The target is a HEPN domain-containing protein from Clostridia.

Target sequence: MDEKIITLSKYRLQKAKEDLEAAKLNFENKLFKASINRSYYAIFHGIRAVNAIKQFDSKKHSGVISYFNQNFIHTGIFDKNVYKLITSAYKIREKSDYDDFYIATKEEAEKQLKNAEKFLLIIEEYLNKKVYYDTL

Starting binder: DEDDEDLDDEVVDIMDEFWNEFAKISQDDDLSDDERDKEEIRFAMDYLKENGDNPKAAKQLLIALNIIMQ

Predicted complex (target, then binder):
């Protein structure tokens, strides 16, 4: 595999981890909307890190998510229930960003943070074992 | 917000099939960008109509439609 592809994938995974760290810090400071937002983008950049292995990217969230489903969920690489983490994060982030009456609770922010942690553990385990292990 | 994190296997399978078929449209190089956008929305709307009698599937397809239109 081209070293540039691996480097790009690792860069995106690091961005995902930075978003996760930001989500944790915002949660600890009771900034629940900000935490929810960062939890989604941790998942999103994790997906981009996996899609990079196939040299795919898209400017649209739907392009990124559908490619991931087509090539990594539908194929059985990831359990179909991984989809639940993605859709939940998107729904709550959209609600938090655009619903003037939505009140971000500690419980919802914590759920989304834990889901983002779980998602990135799944992604990183795959990448380390099947992709990065064969290169540096 | 309703507690929908426990999607049953039927809903999970519906969404897997939906996104897999959507990806084929999204990646169709024979369509112009405008044709592709219209076909993506039409496909999602048709899928929602076909699955509207399953409330959990309909919820998930509405989320998907929002992803597509954003």
């Amino acid at each position: 595999m081209d070293e540039k592809i691996i480097t790009l994938s690792k860069y995106r995974l690091q961005k995902a981890k930075e978003d996760l760290e930001a989500a944790k810090l915002n949660f600890e400071n009771k900034l629940f909307k900000a935490s929810i937002n960062r939890s989604y983008y941790a998942i999103f950049h994790g997906i981009r890190a996996v899609n990079a292995i196939k040299q795919f990217d898209s400017k649209k969230h739907s392009g990124v998510i559908s490619y991931f489903n087509q090539n990594f969920i539908h194929t059985g690489i990831f359990d179909k229930n991984v989809y639940k983490l993605i859709t939940s994060a998107y729904k709550i982030r959209e609600k938090s960003d655009y619903d003037d009456f939505y009140i971000a609770t500690k419980e919802e922010a914590e759920k989304q943070l834990k889901n983002a942690e779980k998602f990135l553990l799944i992604i990183e385990e795959y990448l380390n074992k099947k992709v990065y292990y064969d290169t540096l | 917000d309703e507690d929908d994190e426990d999607l049953d296997d039927e809903v999970v399978d519906i969404m897997d099939e939906f996104w897999n078929e959507f990806a084929k449209i999204s990646q169709d190089d024979d369509l112009s960008d405008d044709e592709r956008d219209k076909e993506e929305i039409r496909f999602a709307m048709d899928y929602l109509k076909e699955n509207g009698d399953n409330p959990k599937a309909a919820k998930q397809l509405l989320i998907a439609l929002n992803i597509i239109m954003q």

Every structure and binding outcome here comes from computation rather than experiment.

## Round 1

Q: We need a binder at least as good as the incumbent, our best design so far, which for now is the starting one. Does substituting D4G, L7D and I63M clear that bar?

A: No, it is predicted to fall far short. Originally, binder D4 and I63 meet target K91, and binder L7 holds target K84. The variant cannot be placed reliably, so its contacts offer no explanation.

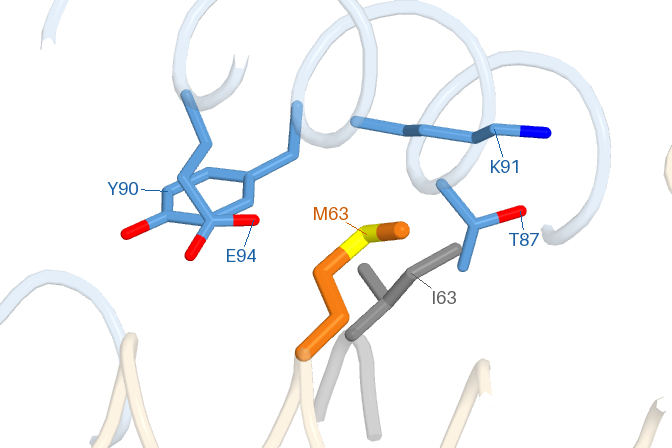
I63M near target T87, Y90, K91 and E94, with the old side chain gray, the new one orange and target residues blue. These views use one predicted model apiece and draw its polar contacts as dashes; the discussion ignores those that don't recur across predictions.

## Round 2

Q: Would D16L change how the binder holds the target?

A: Yes, predicted binding is stronger, and this becomes the incumbent. Aspartate's side chain hydrogen-bonds to target N69 and H74 and pairs with K80; leucine instead nestles among target N69, I73, K80 and Y83. Binder E17 takes up a bond to target H74. The site may prefer an uncharged residue, since burying a charge is costly.

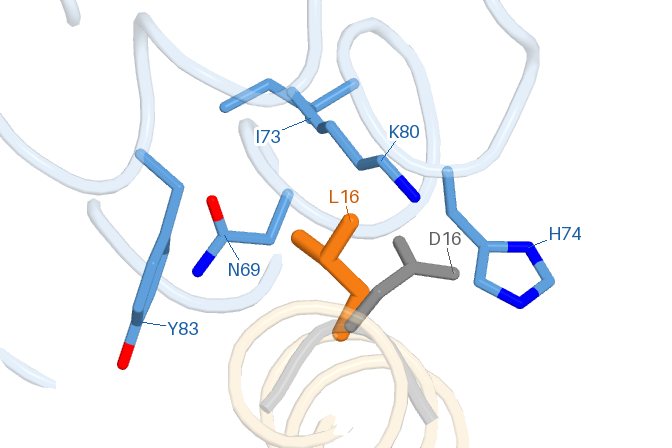
D16L among target N69, I73, H74, K80 and Y83.

## Round 3

Q: Are E5K, N20Y and F22V together harmful or helpful?

A: Very harmful, the prediction says. Binder position 5 has no lasting contact either way, and Y20 adds target Q70 to H74. V22 keeps target S66 but loses S62, so the smaller side chain may cover that helix poorly.

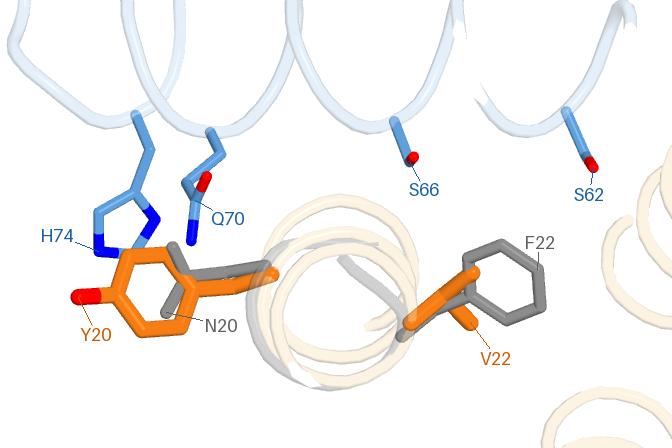
N20Y and F22V against target S62, S66, Q70 and H74.

## Round 4

Q: Does D4Q with E17A at least match the incumbent?

A: No, it is modelled as weaker. Binder position 4 goes from grazing target K84 and S88 to hydrogen-bonding with K111, while A17 gives up the bond to target H74. The loss may outweigh the gain.

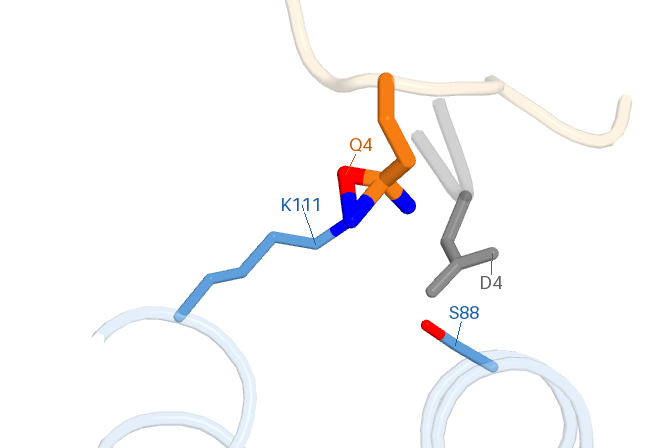
D4Q near target S88 and K111, with the old binder laid onto the new pose.

## Round 5

Q: Would Q27L, K59A and I68W make any difference?

A: Yes, expected binding is much weaker. Binder L27 still lies against target F56 and Y67 but cannot hydrogen-bond to target Q70. Binder E17 also loses target H74. These losses may outweigh relieving the repulsion between binder K59 and target K91. Binder W68, like isoleucine, only brushes target S62.

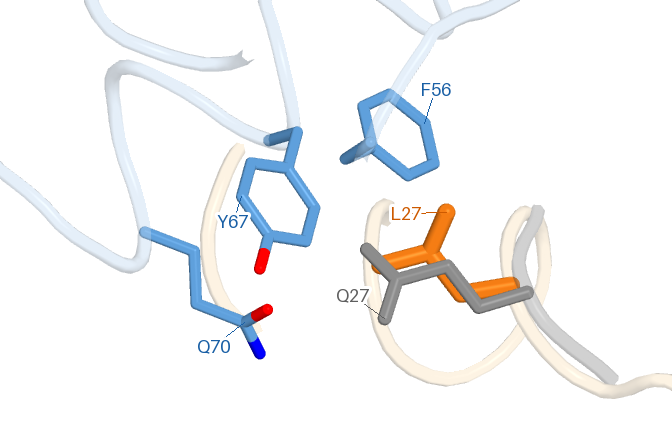
Q27L beside target F56, Y67 and Q70.

## Round 6

Q: Do E5D and I68T help or harm the complex?

A: They are predicted to harm it greatly. Binder D5 gains a salt bridge to target K111, and position 68 skims target S62 as before. The contacts do not explain the drop.

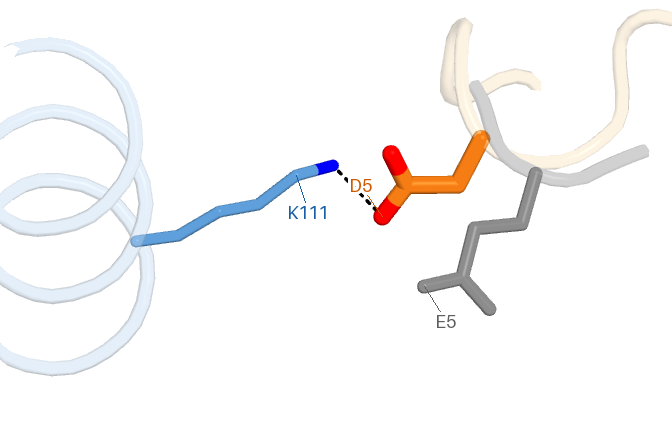
E5D with target K111.

## Round 7

Q: Can L7D with N20S meet the incumbent's standard?

A: No, its computed binding is far weaker. Binder D7 keeps leucine's contacts with target K84, but S20 largely withdraws from target H74. Binder D9 and Q60 also release target K80 and T87, respectively, suggesting a wider loosening.

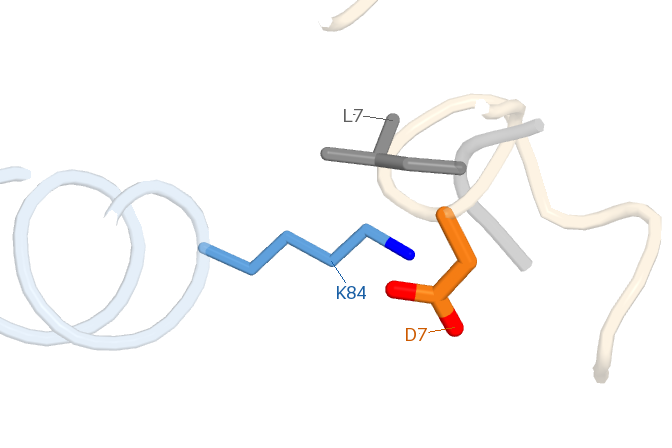
L7D beside target K84.

## Round 8

Q: Would V12L and N66R alter binding?

A: Yes, they are predicted to strengthen it, and both join the incumbent. The longer binder L12 keeps target K80 and trades K84 for N81 and Y83. Binder R66 turns a hydrogen bond with target E94 into a salt bridge. Fuller packing, complementary charge or both could be responsible.

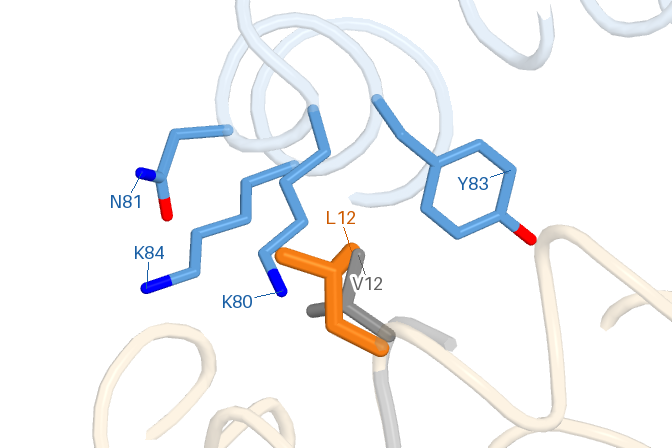
V12L among target K80, N81, Y83 and K84.

## Round 9

Q: Is the combination E10D, A57V and I63L helpful or harmful?

A: Neither: it is roughly neutral in the model, so the incumbent stays. Binder positions 10 and 57 make no persistent contact before or after. L63 rests against target K91 as isoleucine does, fitting an exchange between similarly sized hydrophobic residues.

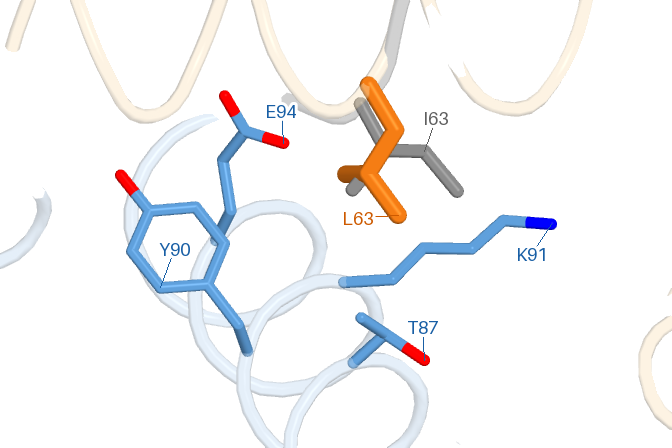
I63L near target T87, Y90, K91 and E94.

## Round 10

Q: Does a variant with F22L, I63T and R66I clear the bar?

A: No, it misses by a wide predicted margin. Binder L22 loses target S62 and hardly reaches S66, while T63 still meets target K91. Binder I66 touches target E94 but has no charge to pair with it. Lost aromatic coverage and the lost salt bridge may both contribute.

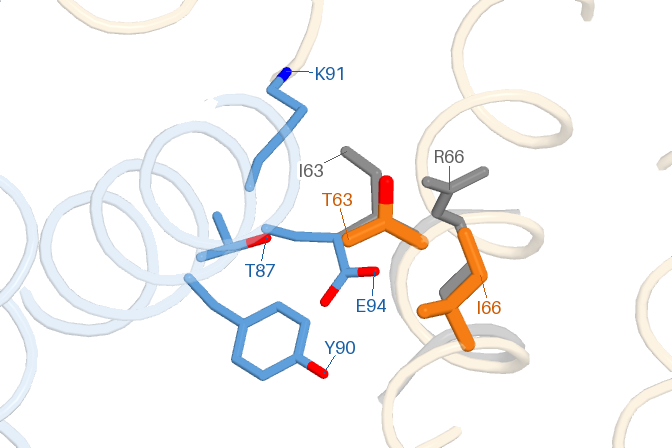
I63T and R66I near target T87, Y90, K91 and E94.

## Round 11

Q: With E5K, S26D and I63L, would the design bind any differently?

A: Yes, more strongly by prediction, and all are carried forward. Binder position 26 goes from glancing contact with target G63 and S66 to a salt bridge with K60. Binder K5 stays unengaged, and L63 retains target K91. The new charge pair is a plausible cause, though S26D is not tested alone.

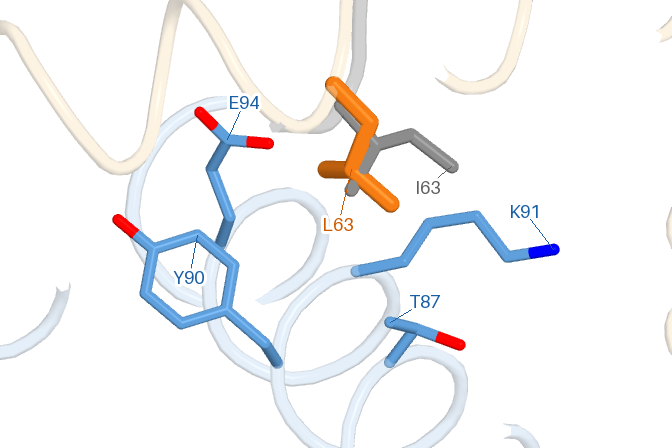
I63L beside target T87, Y90, K91 and E94.

## Round 12

Q: Is E40Q with I67F good or bad for the complex?

A: Bad, as modelled. Binder Q40 reduces a salt bridge with target K60 to a hydrogen bond. F67 adds target I65 to H61, S62 and Y90, but backbone hydrogen bonds with target K84 and N69 disappear. Either the missing charge or a shift caused by the ring could matter.

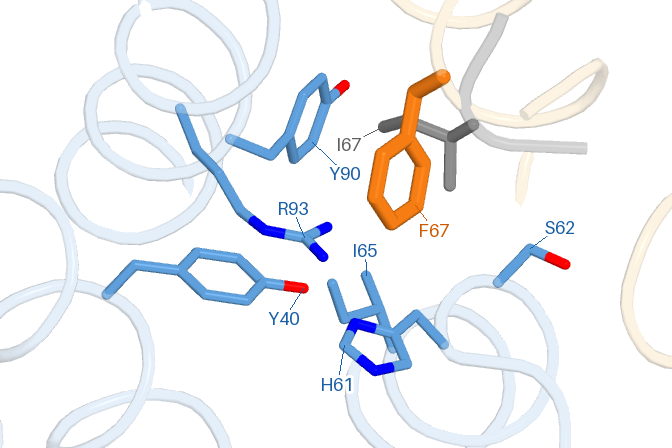
I67F among target Y40, H61, S62, I65, Y90 and R93.

## Round 13

Q: Is a design with D13E and F22D at least as good as the incumbent?

A: No, it is expected to bind more weakly. Binder E13 preserves the salt bridge to target K80. D22 scarcely reaches target S62 and S66, and a short acid is probably a poor replacement for phenylalanine's broad face.

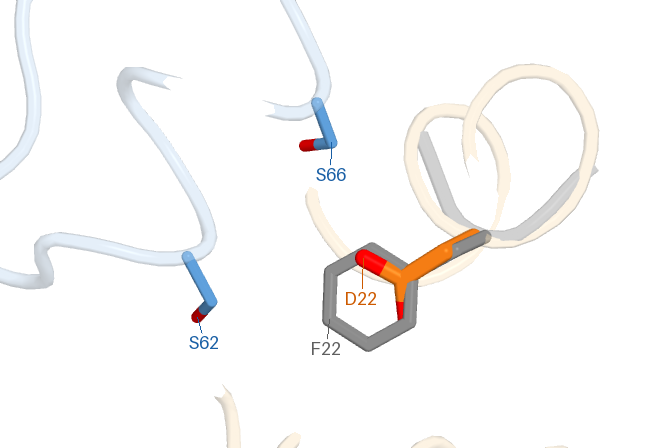
F22D beside target S62 and S66.

## Round 14

Q: Would L16N shift the strength of binding?

A: No, the prediction is essentially unchanged, and leucine stays. Asparagine exchanges packing against target I73, K80 and Y83 for hydrogen bonds to N69 and H74, while binder E17 loses its bond to the latter. This suggests that D16L's advantage lies more in removing charge than in adding hydrophobicity.

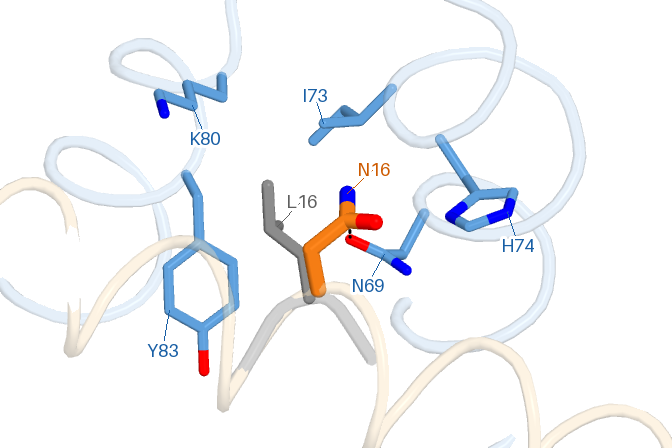
L16N among target N69, I73, H74, K80 and Y83.

## Round 15

Q: Do A23M and Q27M hurt or help?

A: They hurt predicted binding badly. Binder M23 reaches beyond target S66 and Q70 to F56 and Y67, while M27 loses glutamine's hold on target Y67 and Q70. The bulkier binder position 23 may take space that position 27 needs.

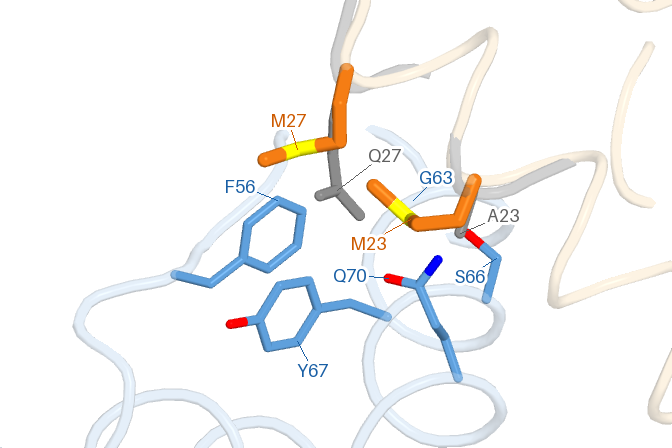
A23M and Q27M near target F56, G63, S66, Y67 and Q70.

## Round 16

Q: Does combining L12E, Q60F and I67M measure up to the incumbent?

A: No, it is computed to be far worse. Binder F60 settles against target T87 and M67 adds target I65, but E12 trades target N81 and Y83 for K84. Binder D3 and D4 also lose salt bridges to target K111 and K84. The added packing apparently fails to compensate.

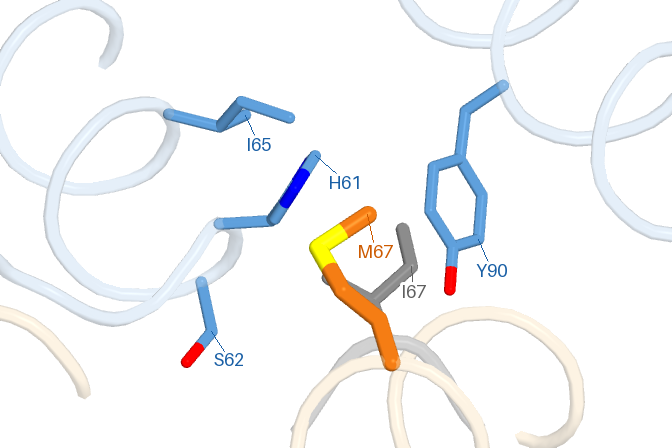
I67M among target H61, S62, I65 and Y90.

## Round 17

Q: Would D1V, E17G and A23M change the binder's grip?

A: Yes, the predicted grip is much weaker. Binder V1 loses the salt bridge to target K111, and G17 loses the bond to target H74; glycine may also destabilize its helix. Binder M23 again spreads onto target F56 and Y67 without rescuing the combination.

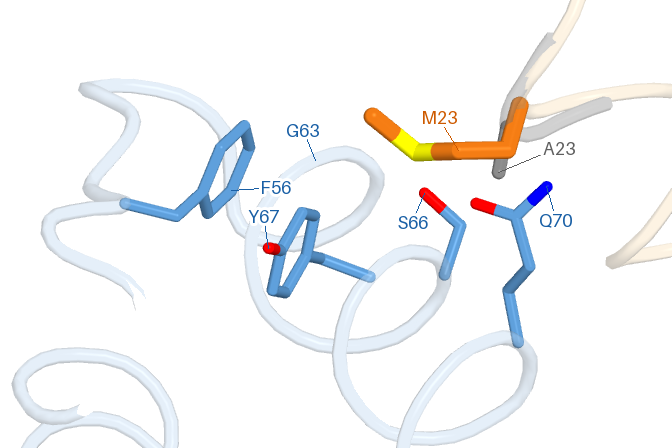
A23M near target F56, G63, S66, Y67 and Q70.

## What the predictions favor

The best design, from round 11, carries E5K, V12L, D16L, S26D, I63L and N66R, and is predicted to bind far better than the start.

Final binder: DEDDKDLDDEVLDIMLEFWNEFAKIDQDDDLSDDERDKEEIRFAMDYLKENGDNPKAAKQLLLALRIIMQ

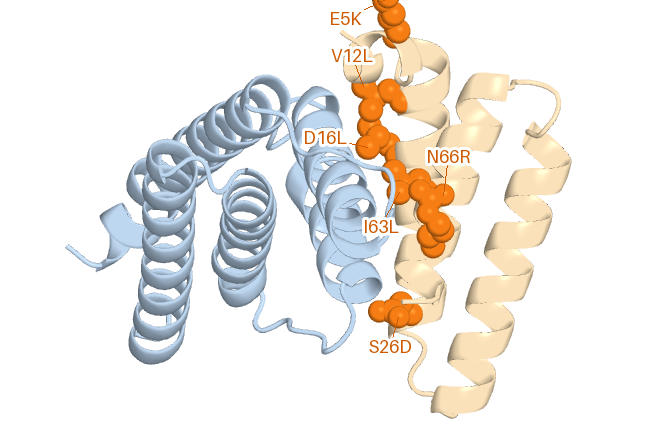
The final complex, with the target pale blue, the binder pale orange and side chains that differ from the start as orange spheres.

Along the binder's second helix, the predictions favor hydrophobic L12, M15 and W19 around target Y83, although M15 and W19 are never varied. Binder position 16 suits uncharged leucine or asparagine. Further along, the favored binder has aromatic F22 over target S62 and S66, a small A23, and Q27 hydrogen-bonding to target Q70. Polar binder E17 and N20 engage target H74. On the binder's fourth helix, leucine or isoleucine at 63 meets target K91, and I67 sits against target H61, S62 and Y90.

Around this core, the predictions favor complementary charges. Binder D26, D37 and E40 surround target K60, binder D13 pairs with target K80, and binder R66 pairs with target E94. The binder's acidic N-terminus faces target K84, K91 and K111.

They disfavor designs that shrink binder F22, enlarge A23, put acids at 7 or 12, or remove the polar interactions of E17, Q27, E40 or R66. These warnings all come from combined substitutions, so the blame on any single position remains an inference.